The target is a Bacteroidota protein annotated as a nuclear pore complex subunit, or possibly one domain of it.

Target sequence: MSPLIIKGTETTLAVTLDKANGIFEFSGKSRPENVSEFFEPIFNWFEEYEKQPNQETLVNFKLDYYNSSSAKVLLRLLVRIEELAENGVRSKIHWYYRSNDEDMKESGEDYASLVSVPFEFFMME

Starting minibinder sequence: RRRRRRRFRIRLFGIYIRGLRVFFFFVDDYNYYFLVELPDGDFYDYESDSEDEFDREEWERDAREEAEEYVDEYLR

The two are predicted to dock like this:
């Protein structure tokens, strides 16, 4: 399965989804002009990944900012990751937040309360 | 007392309506969204009318009523 690598911009996330190396990471800022179009290849990638997933799926979120449309799509993505656990995959979220960004930490706590995937929280300096 | 920054933190919460998981997103004092997780793994996506002005209690009631109405129609 080929990796999906998207370069980040000031408005769109950097994404690395690499089954072979076990890397699943989202970072940066998300306010795309067309949120569905930006995330479509990501959902397509996970659709193929779930057919033969790794035994462990650790997803890193290193988000600086996201808008409301991205917040909805992020939830949809977390539900997809949650569904992997129903098939015996050990899934976990590492949620990063900057020391001066309590709102990002609280946002991660909100998501953690809504899905069954365990979250761990990491402060970045 | 310091003036609040104009930094919106989107509040999320979820409930079950007739067995379907529903996620609410409260964006600011006037706007909300919700997603209804459907049995096929797809989502119904609703966004409030941005021309409406609500207080917080009206928001939450309106959002729940809209979601209940959708779920009831979906399950008919």
């Amino acid at each position: 399965m080929s990796p999906l690598i998207i370069k980040g911009t000031e408005t769109t996330l950097a994404v690395t989804l690499d089954k072979a190396n076990g890397i699943f990471e989202f970072s940066g800022k998300s306010r795309p002009e067309n949120v569905s179009e930006f995330f479509e290849p990501i959902f397509n990638w996970f659709e193929e990944y779930e057919k033969q997933p790794n035994q462990e799926t650790l997803v890193n979120f290193k988000l600086d900012y996201y808008n409301s449309s991205s917040a909805k799509v992020l939830l949809r993505l977390l539900v997809r990751i949650e569904e992997l656990a129903e098939n015996g995959v050990r899934s976990k979220i590492h949620w990063y937040y900057r020391s001066n960004d309590e709102d990002m930490k609280e946002s991660g706590e909100d998501y953690a309360s809504l899905v069954s995937v365990p979250f761990e929280f990491f402060m970045m300096e | 007392r310091r003036r609040r920054r104009r930094r919106f933190r989107i509040r999320l919460f979820g409930i079950y309506i007739r067995g379907l998981r529903v996620f609410f997103f409260f964006v600011d004092d006037y706007n909300y969204y919700f997603l209804v997780e459907l049995p096929d793994g797809d989502f119904y996506d609703y966004e409030s009318d941005s021309e409406d002005e609500f207080d917080r209690e009206e928001w939450e009631r309106d959002a729940r009523e809209e979601a209940e109405e959708y779920v009831d129609e979906y399950l008919r």

All structures and outcomes here come from computation, and no affinity has been measured.

## Step 1: Tyr33Leu + Phe43Asn

Tyr33Leu + Phe43Asn is predicted to weaken binding greatly. In the starting binder, Tyr33 on strand 3 hydrogen-bonds to target Ser68 and rests against it and Lys72, while Phe43 on strand 4 covers target Arg76 and Val79. The mutant cannot be placed reliably on the target, so its contacts are unknown. Removing both aromatic rings probably costs much buried surface, but the blame cannot be divided. The starting design remains the incumbent, the best so far.

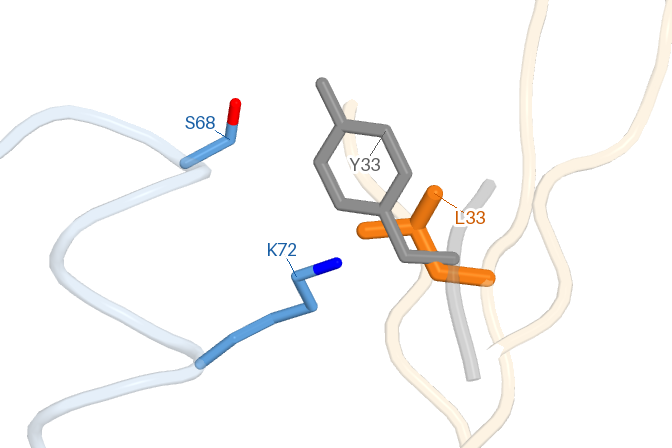
Tyr33Leu beside target Ser68 and Lys72, with the old side chain gray, the new one orange and target residues blue. Each close-up shows one of several predicted models, with close polar atoms joined by dashes; the text goes by what most predictions agree on, which may be fewer bonds.

## Step 2: Arg7Tyr + Leu12Glu

Predicted affinity is lower with Arg7Tyr + Leu12Glu. Binder Leu12, on strand 1, lies against target Asp110, Tyr111 and Leu114. Glutamate keeps the backbone hydrogen bond to Asp110, but loses Leu114 and brings its own negative charge close to that aspartate. Repulsion and poorer hydrophobic contact plausibly outweigh the new contact between binder Tyr7, in a loop, and target Tyr65. Neither mutation is kept.

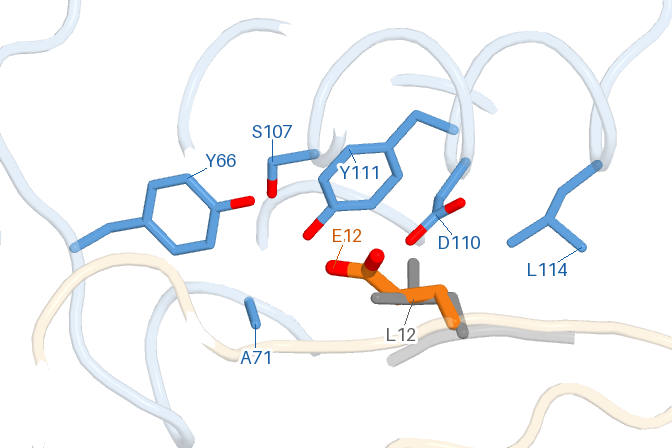
Leu12Glu with target Asp110, Tyr111 and Leu114.

## Step 3: Phe23Ser + Glu37Asp

Phe23Ser + Glu37Asp comes out far behind in the prediction. From strand 2, binder Phe23 spans a hydrophobic patch formed by target Leu75, Val79 and Leu114, whereas serine only grazes the leucines. On strand 3, shortening binder Glu37 withdraws its charge from target Glu83, which ought to help if anything. The uncovered patch is therefore the likelier cause, and the pair is discarded.

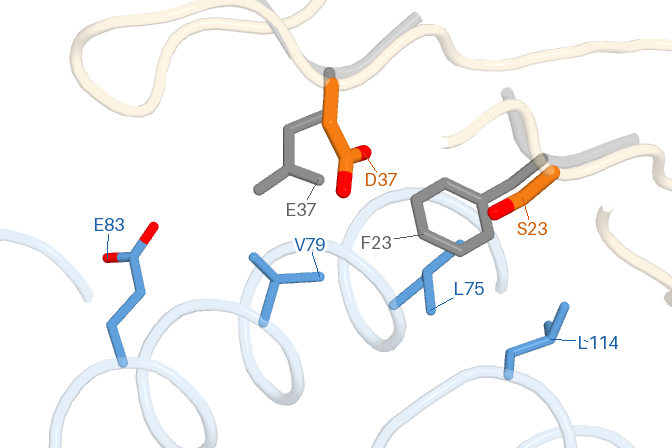
Phe23Ser + Glu37Asp with target Leu75, Val79, Glu83 and Leu114.

## Step 4: Gly14Met + Tyr16Arg

Gly14Met + Tyr16Arg leaves predicted affinity essentially unchanged. Both positions lie on binder strand 1. Methionine at 14 skims target Leu114, as glycine did, and neither residue at 16 engages the target consistently. The added bulk and charge seem to find no partner, and the incumbent stands.

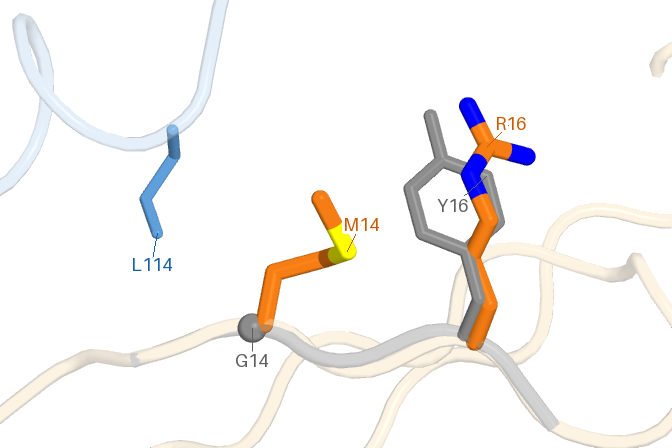
Gly14Met + Tyr16Arg with target Leu114.

## Step 5: Leu12Met + Phe43Trp

Leu12Met + Phe43Trp is expected to enhance affinity. Binder Met12 retains the backbone hydrogen bond to target Asp110 and the contacts with Asp110, Tyr111 and Leu114. Binder Trp43 covers target Arg76 and Val79, as phenylalanine did. With the partners unchanged, any gain may lie in fit: methionine is flexible, and an indole offers a broader face to arginine and valine. This step cannot apportion the credit, and the double mutant becomes the incumbent.

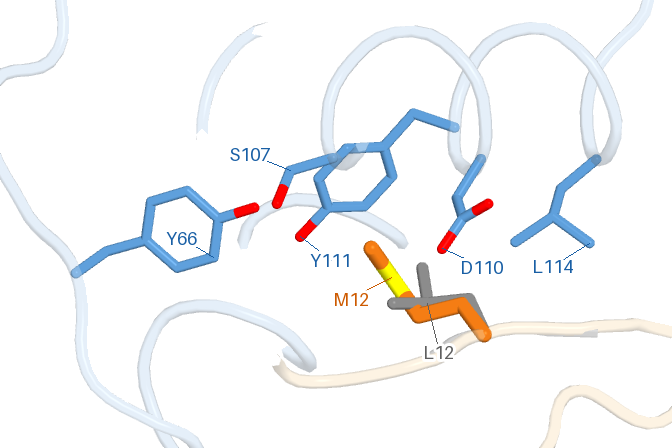
Leu12Met with target Asp110, Tyr111 and Leu114.

## Step 6: Arg9Ser + Met12Ala

Arg9Ser + Met12Ala is predicted to diminish binding. The binder's loop residue Arg9 touches target Asp103 and forms salt bridges with Glu106 and Asp110, all of which serine gives up. Binder Ala12 keeps the backbone hydrogen bond but is too short to lie against target Tyr111 and Leu114. Either loss could matter, and a new salt bridge from binder Arg11 to target Asp110 apparently does not compensate. The incumbent is retained.

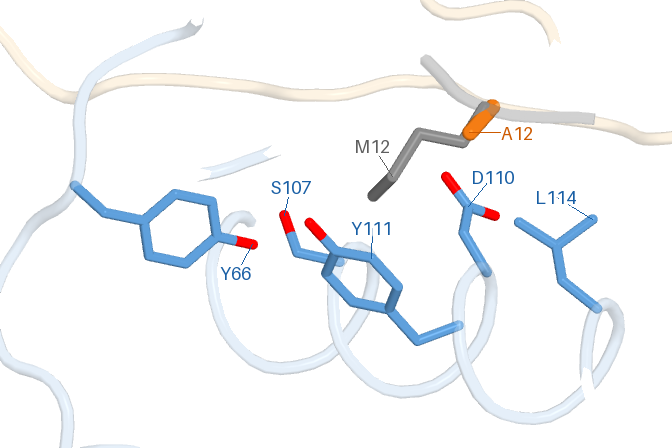
Met12Ala with target Asp110, Tyr111 and Leu114.

## Step 7: Arg7Ser + Ser48Leu

With Arg7Ser + Ser48Leu, predicted binding is about the same. Neither of these binder loop positions had a lasting target contact; now Ser7 brushes target Asp103 and Leu48 stays clear. Binder Phe23 loses its contact with target Val79 without evident cost. Both sites seem peripheral, and the mutations are dropped.

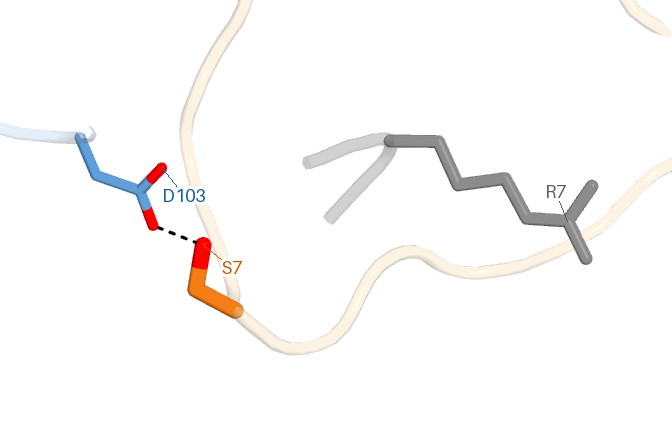
Arg7Ser near target Asp103, with the old binder superimposed on the new pose.

## Step 8: Ile10Thr + Phe13Tyr

Ile10Thr + Phe13Tyr comes out ahead in the prediction. Binder Ile10, in a loop, rested on target Ser68, whereas threonine only brushes Asp110. On strand 1, binder Tyr13 touches target Leu114 as lightly as phenylalanine did.

The larger changes lie elsewhere. Binder Asp28 gains a hydrogen bond to target Ser68, and binder Leu35 reaches target Leu75. Meanwhile binder Arg9 loses its salt bridge to target Glu106, and binder Met12 its backbone hydrogen bond to target Asp110. The binder may be settling more closely on the target helix that carries Ser68 and Leu75, although the mutated residues' own contacts do not explain the gain. Both mutations enter the incumbent.

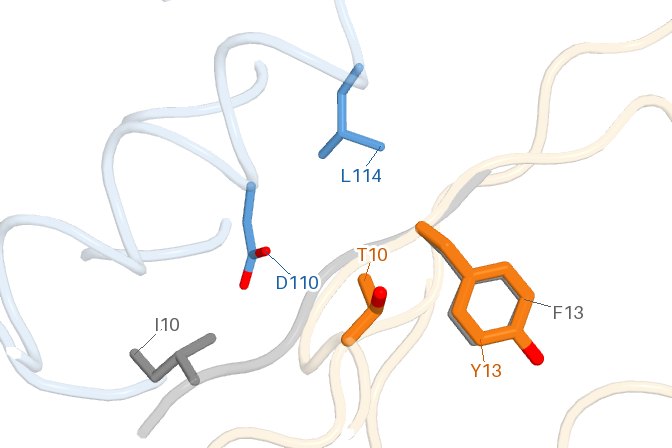
Ile10Thr + Phe13Tyr near target Asp110 and Leu114, with the old binder superimposed on the new pose.

## Step 9: Tyr33Ala + Glu57Asp

Tyr33Ala + Glu57Asp is expected to reduce affinity. Binder Tyr33 lies across target Ser68 and Lys72, but alanine reaches only the lysine. Position 57, in the binder's helix, is away from the target with either acid. Loss of the ring is the more plausible cause, despite new contacts from binder Asp28 to target Asn67 and Ser68. The incumbent stays.

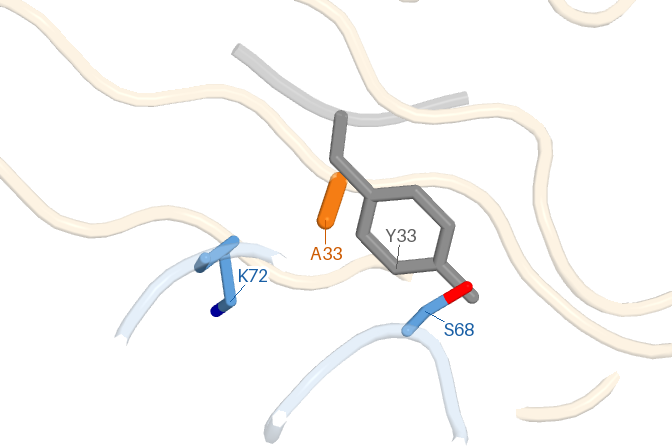
Tyr33Ala with target Ser68 and Lys72.

## Step 10: Val27Ile + Phe54Leu

Val27Ile + Phe54Leu makes no clear difference to predicted affinity. In a binder loop, Ile27 meets target Ser68 just as valine did, so its extra carbon seems to add little. Binder loop position 54 is outside the interface before and after. Binder Met12 regains contact with target Leu114 to no evident benefit, and the pair is not adopted.

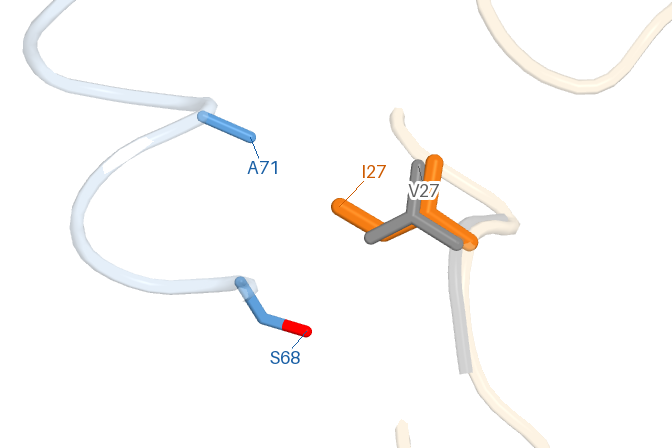
Val27Ile with target Ser68 and Ala71.

## Step 11: Arg4Asp + Asp45Pro

Predicted affinity is much lower for Arg4Asp + Asp45Pro. Binder loop position 4 does not engage the target in either form, but Asp45, on strand 4, lies against target Lys72 and forms a salt bridge with it. Proline abolishes this and, lacking an amide hydrogen, may also distort the strand. The binder shifts: its Arg9 returns to target Glu106, while its Asp28 leaves target Ser68 and its Leu35 and Trp43 leave target Leu75. The proline is the likely culprit, though charge and backbone effects cannot be separated. Both mutations are rejected.

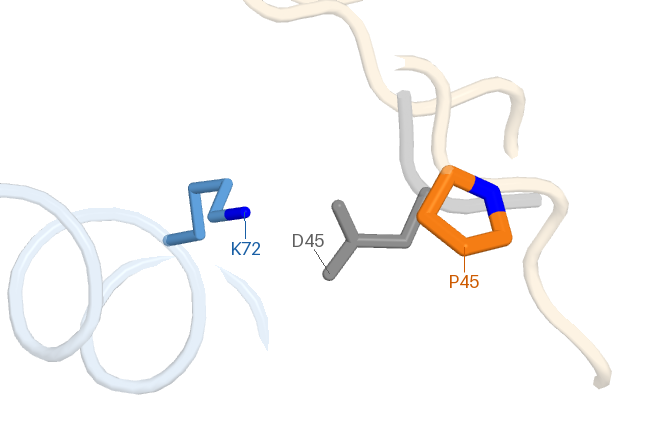
Asp45Pro with target Lys72.

## Step 12: Arg7Ser + Glu68Arg

Arg7Ser + Glu68Arg comes out level with the incumbent in the prediction. Serine removes only a glancing contact between binder Arg7 and target Glu106. The charge reversal at position 68, in the binder's helix, takes place away from the target. As in step 7, Arg7 appears dispensable, and nothing is carried forward.

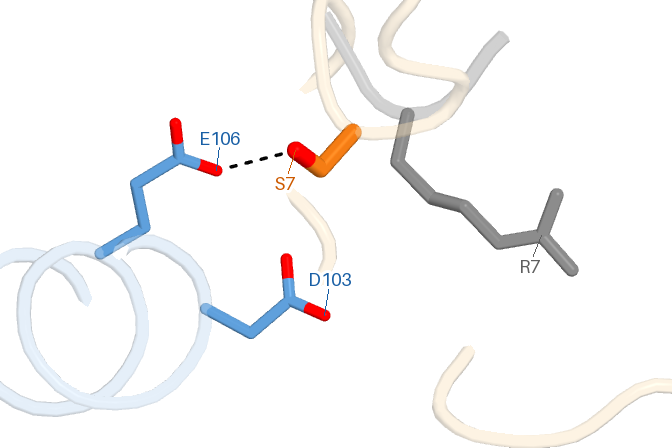
Arg7Ser near target Asp103 and Glu106.

## Step 13: Glu47Asp + Glu69Ala

Glu47Asp + Glu69Ala is predicted neither to strengthen nor to weaken binding appreciably. On binder strand 4, Asp47 forms a salt bridge to target Lys72 that glutamate did not, while binder helix position 69 remains out of contact. Binder Asp45 already pairs with that lysine, which may be why another carboxylate adds so little. The incumbent is unchanged.

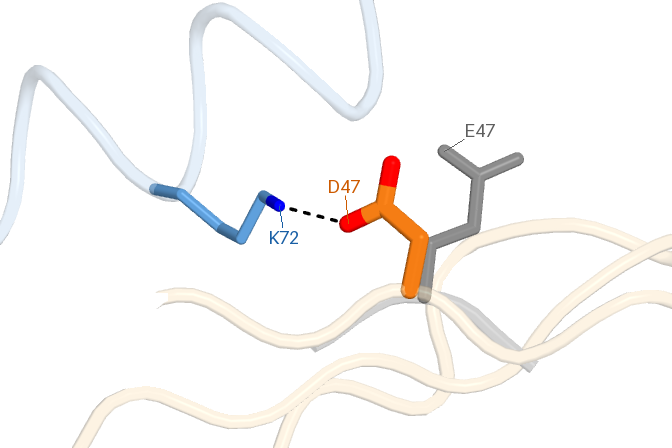
Glu47Asp with target Lys72.

## Step 14: Tyr33His + Tyr46Trp

Tyr33His + Tyr46Trp is predicted to weaken binding. Binder His33 touches and hydrogen-bonds to target Lys72 but no longer covers Ser68. On strand 4, binder Trp46 loses the faint contact that tyrosine made with the same lysine. Binder Asp28 and Leu35 also let go of target Ser68 and Leu75, respectively, while binder Arg9 regains target Glu106. Together with step 9, this suggests that tyrosine's reach at 33 is worth more than a new hydrogen bond. The pair is set aside.

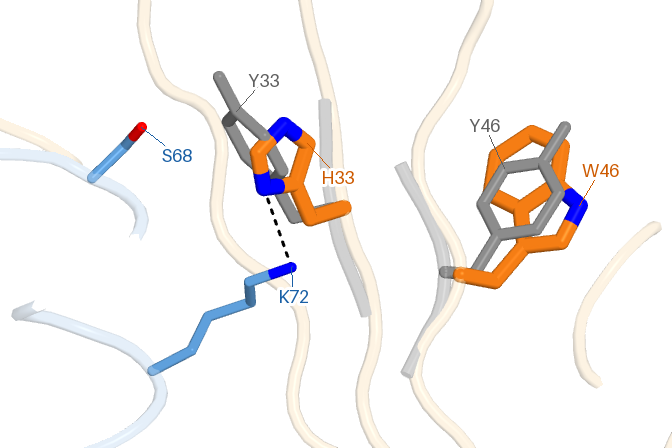
Tyr33His + Tyr46Trp with target Ser68 and Lys72.

## Step 15: Leu35Ala + Glu37Asp

Leu35Ala + Glu37Asp falls behind the incumbent in the prediction. From strand 3, binder Leu35 nestles among target Lys72, Leu75 and Arg76, none of which alanine reaches. The long stems of lysine and arginine are hydrophobic enough to make good partners for a leucine. Binder Asp37 now sits near target Glu82 as well as Glu83, and binder Asp47 is not present to help: it is Glu47 that takes over the salt bridge to target Lys72 from Asp45. A packing gap and added repulsion may both contribute, and neither mutation is kept.

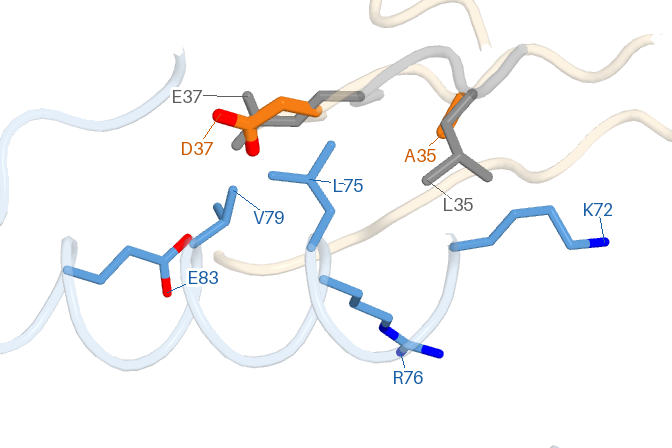
Leu35Ala + Glu37Asp with target Lys72, Leu75, Arg76, Val79 and Glu83.

## Step 16: Arg4Lys + Trp43Glu

Arg4Lys + Trp43Glu is expected to reduce affinity sharply. Binder position 4 keeps its charge and stays clear of the target. Binder Glu43 forms a salt bridge with target Arg76 but abandons Leu75 and Val79, which tryptophan covered, and binder Leu35 slips off target Lys72 and Leu75. An ion pair seems a poor exchange for hydrophobic cover here. The incumbent holds.

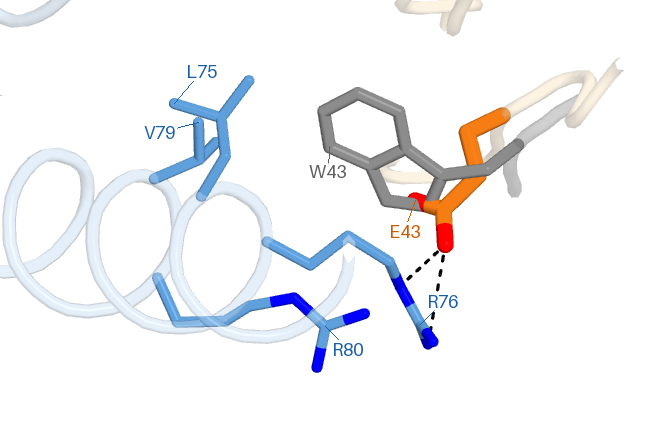
Trp43Glu with target Leu75, Arg76, Val79 and Arg80.

## Step 17: Met12Leu + Phe25Trp

Met12Leu + Phe25Trp is predicted to diminish binding markedly. Binder Leu12 keeps target Tyr111 and trades Asp110 for Leu114. On strand 2, binder Phe25 fits against target Ala71, Lys72 and Leu75, but tryptophan loses Ala71. Binder Leu35 and Trp43 also part from target Leu75, and binder Asp28 from target Ser68. Since leucine at 12 was workable in the starting design, the likelier problem is a ring at 25 too bulky to let its neighbors seat, though the reversion may contribute. The pair is discarded.

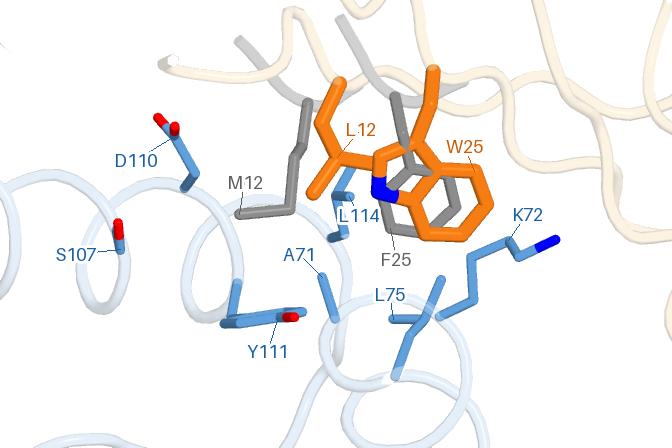
Met12Leu + Phe25Trp with target Ala71, Lys72, Leu75, Asp110, Tyr111 and Leu114.

## Step 18: Arg4Phe + Trp43Phe

Arg4Phe + Trp43Phe lowers predicted affinity. Binder position 4 again makes no lasting contact. Binder Phe43 still covers target Arg76 and Val79 but misses Leu75. Binder Leu35 also loses that leucine and Asp28 its hydrogen bond to target Ser68, while binder Arg9 and Met12 recover polar bonds to target Glu106 and Asp110, respectively. This suggests that tryptophan contributed to the gain in step 5, and the incumbent is retained.

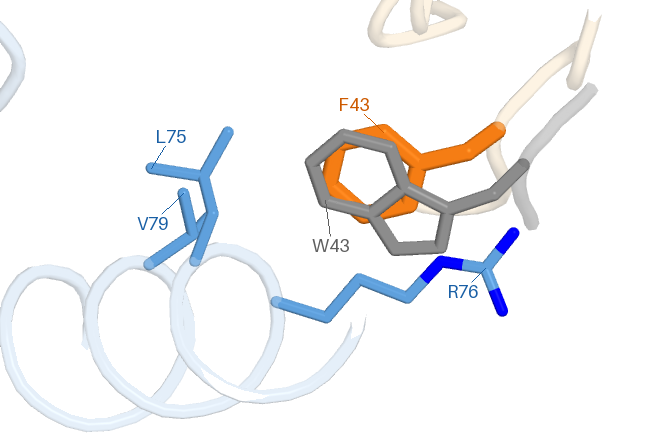
Trp43Phe with target Leu75, Arg76 and Val79.

## The final design

The best design overall is the incumbent from step 8, carrying Ile10Thr + Leu12Met + Phe13Tyr + Phe43Trp. Its interface is modelled with confidence, and its predicted affinity is much higher than that of the starting binder.

Final sequence: RRRRRRRFRTRMYGIYIRGLRVFFFFVDDYNYYFLVELPDGDWYDYESDSEDEFDREEWERDAREEAEEYVDEYLR

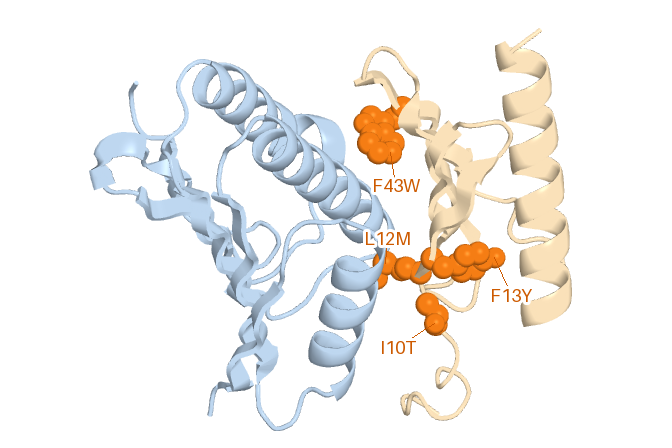
The final complex, with the target pale blue, the binder pale orange and side chains that differ from the start as orange spheres.

## What the target wants

The predictions favor a binder sheet that lays hydrophobic side chains along the target helix running through Ser68, Ala71, Lys72, Leu75, Arg76 and Val79, and extends to Tyr111 and Leu114. On the binder, this means phenylalanine at 23 and 25, tyrosine at 33, leucine at 35, tryptophan at 43 and a long nonpolar residue such as methionine at 12. Size has to match the site: tryptophan appears to suit 43 but crowd 25.

Polar contacts frame this core in the model, with binder Asp45 paired to target Lys72, binder Asp28 to target Ser68 and binder Arg21 to target Glu82, although the last two were never mutated. Thr10 and Tyr13 are favored as a pair, for reasons that remain unclear.

The predictions disfavor small or polar replacements in the core, proline at binder position 45, and an acid at binder position 12 or 43, even where it gains a salt bridge. Extra charge pairing with target Lys72 and changes outside the interface are expected to offer little. Close, continuous cover around target Leu75 appears to matter most.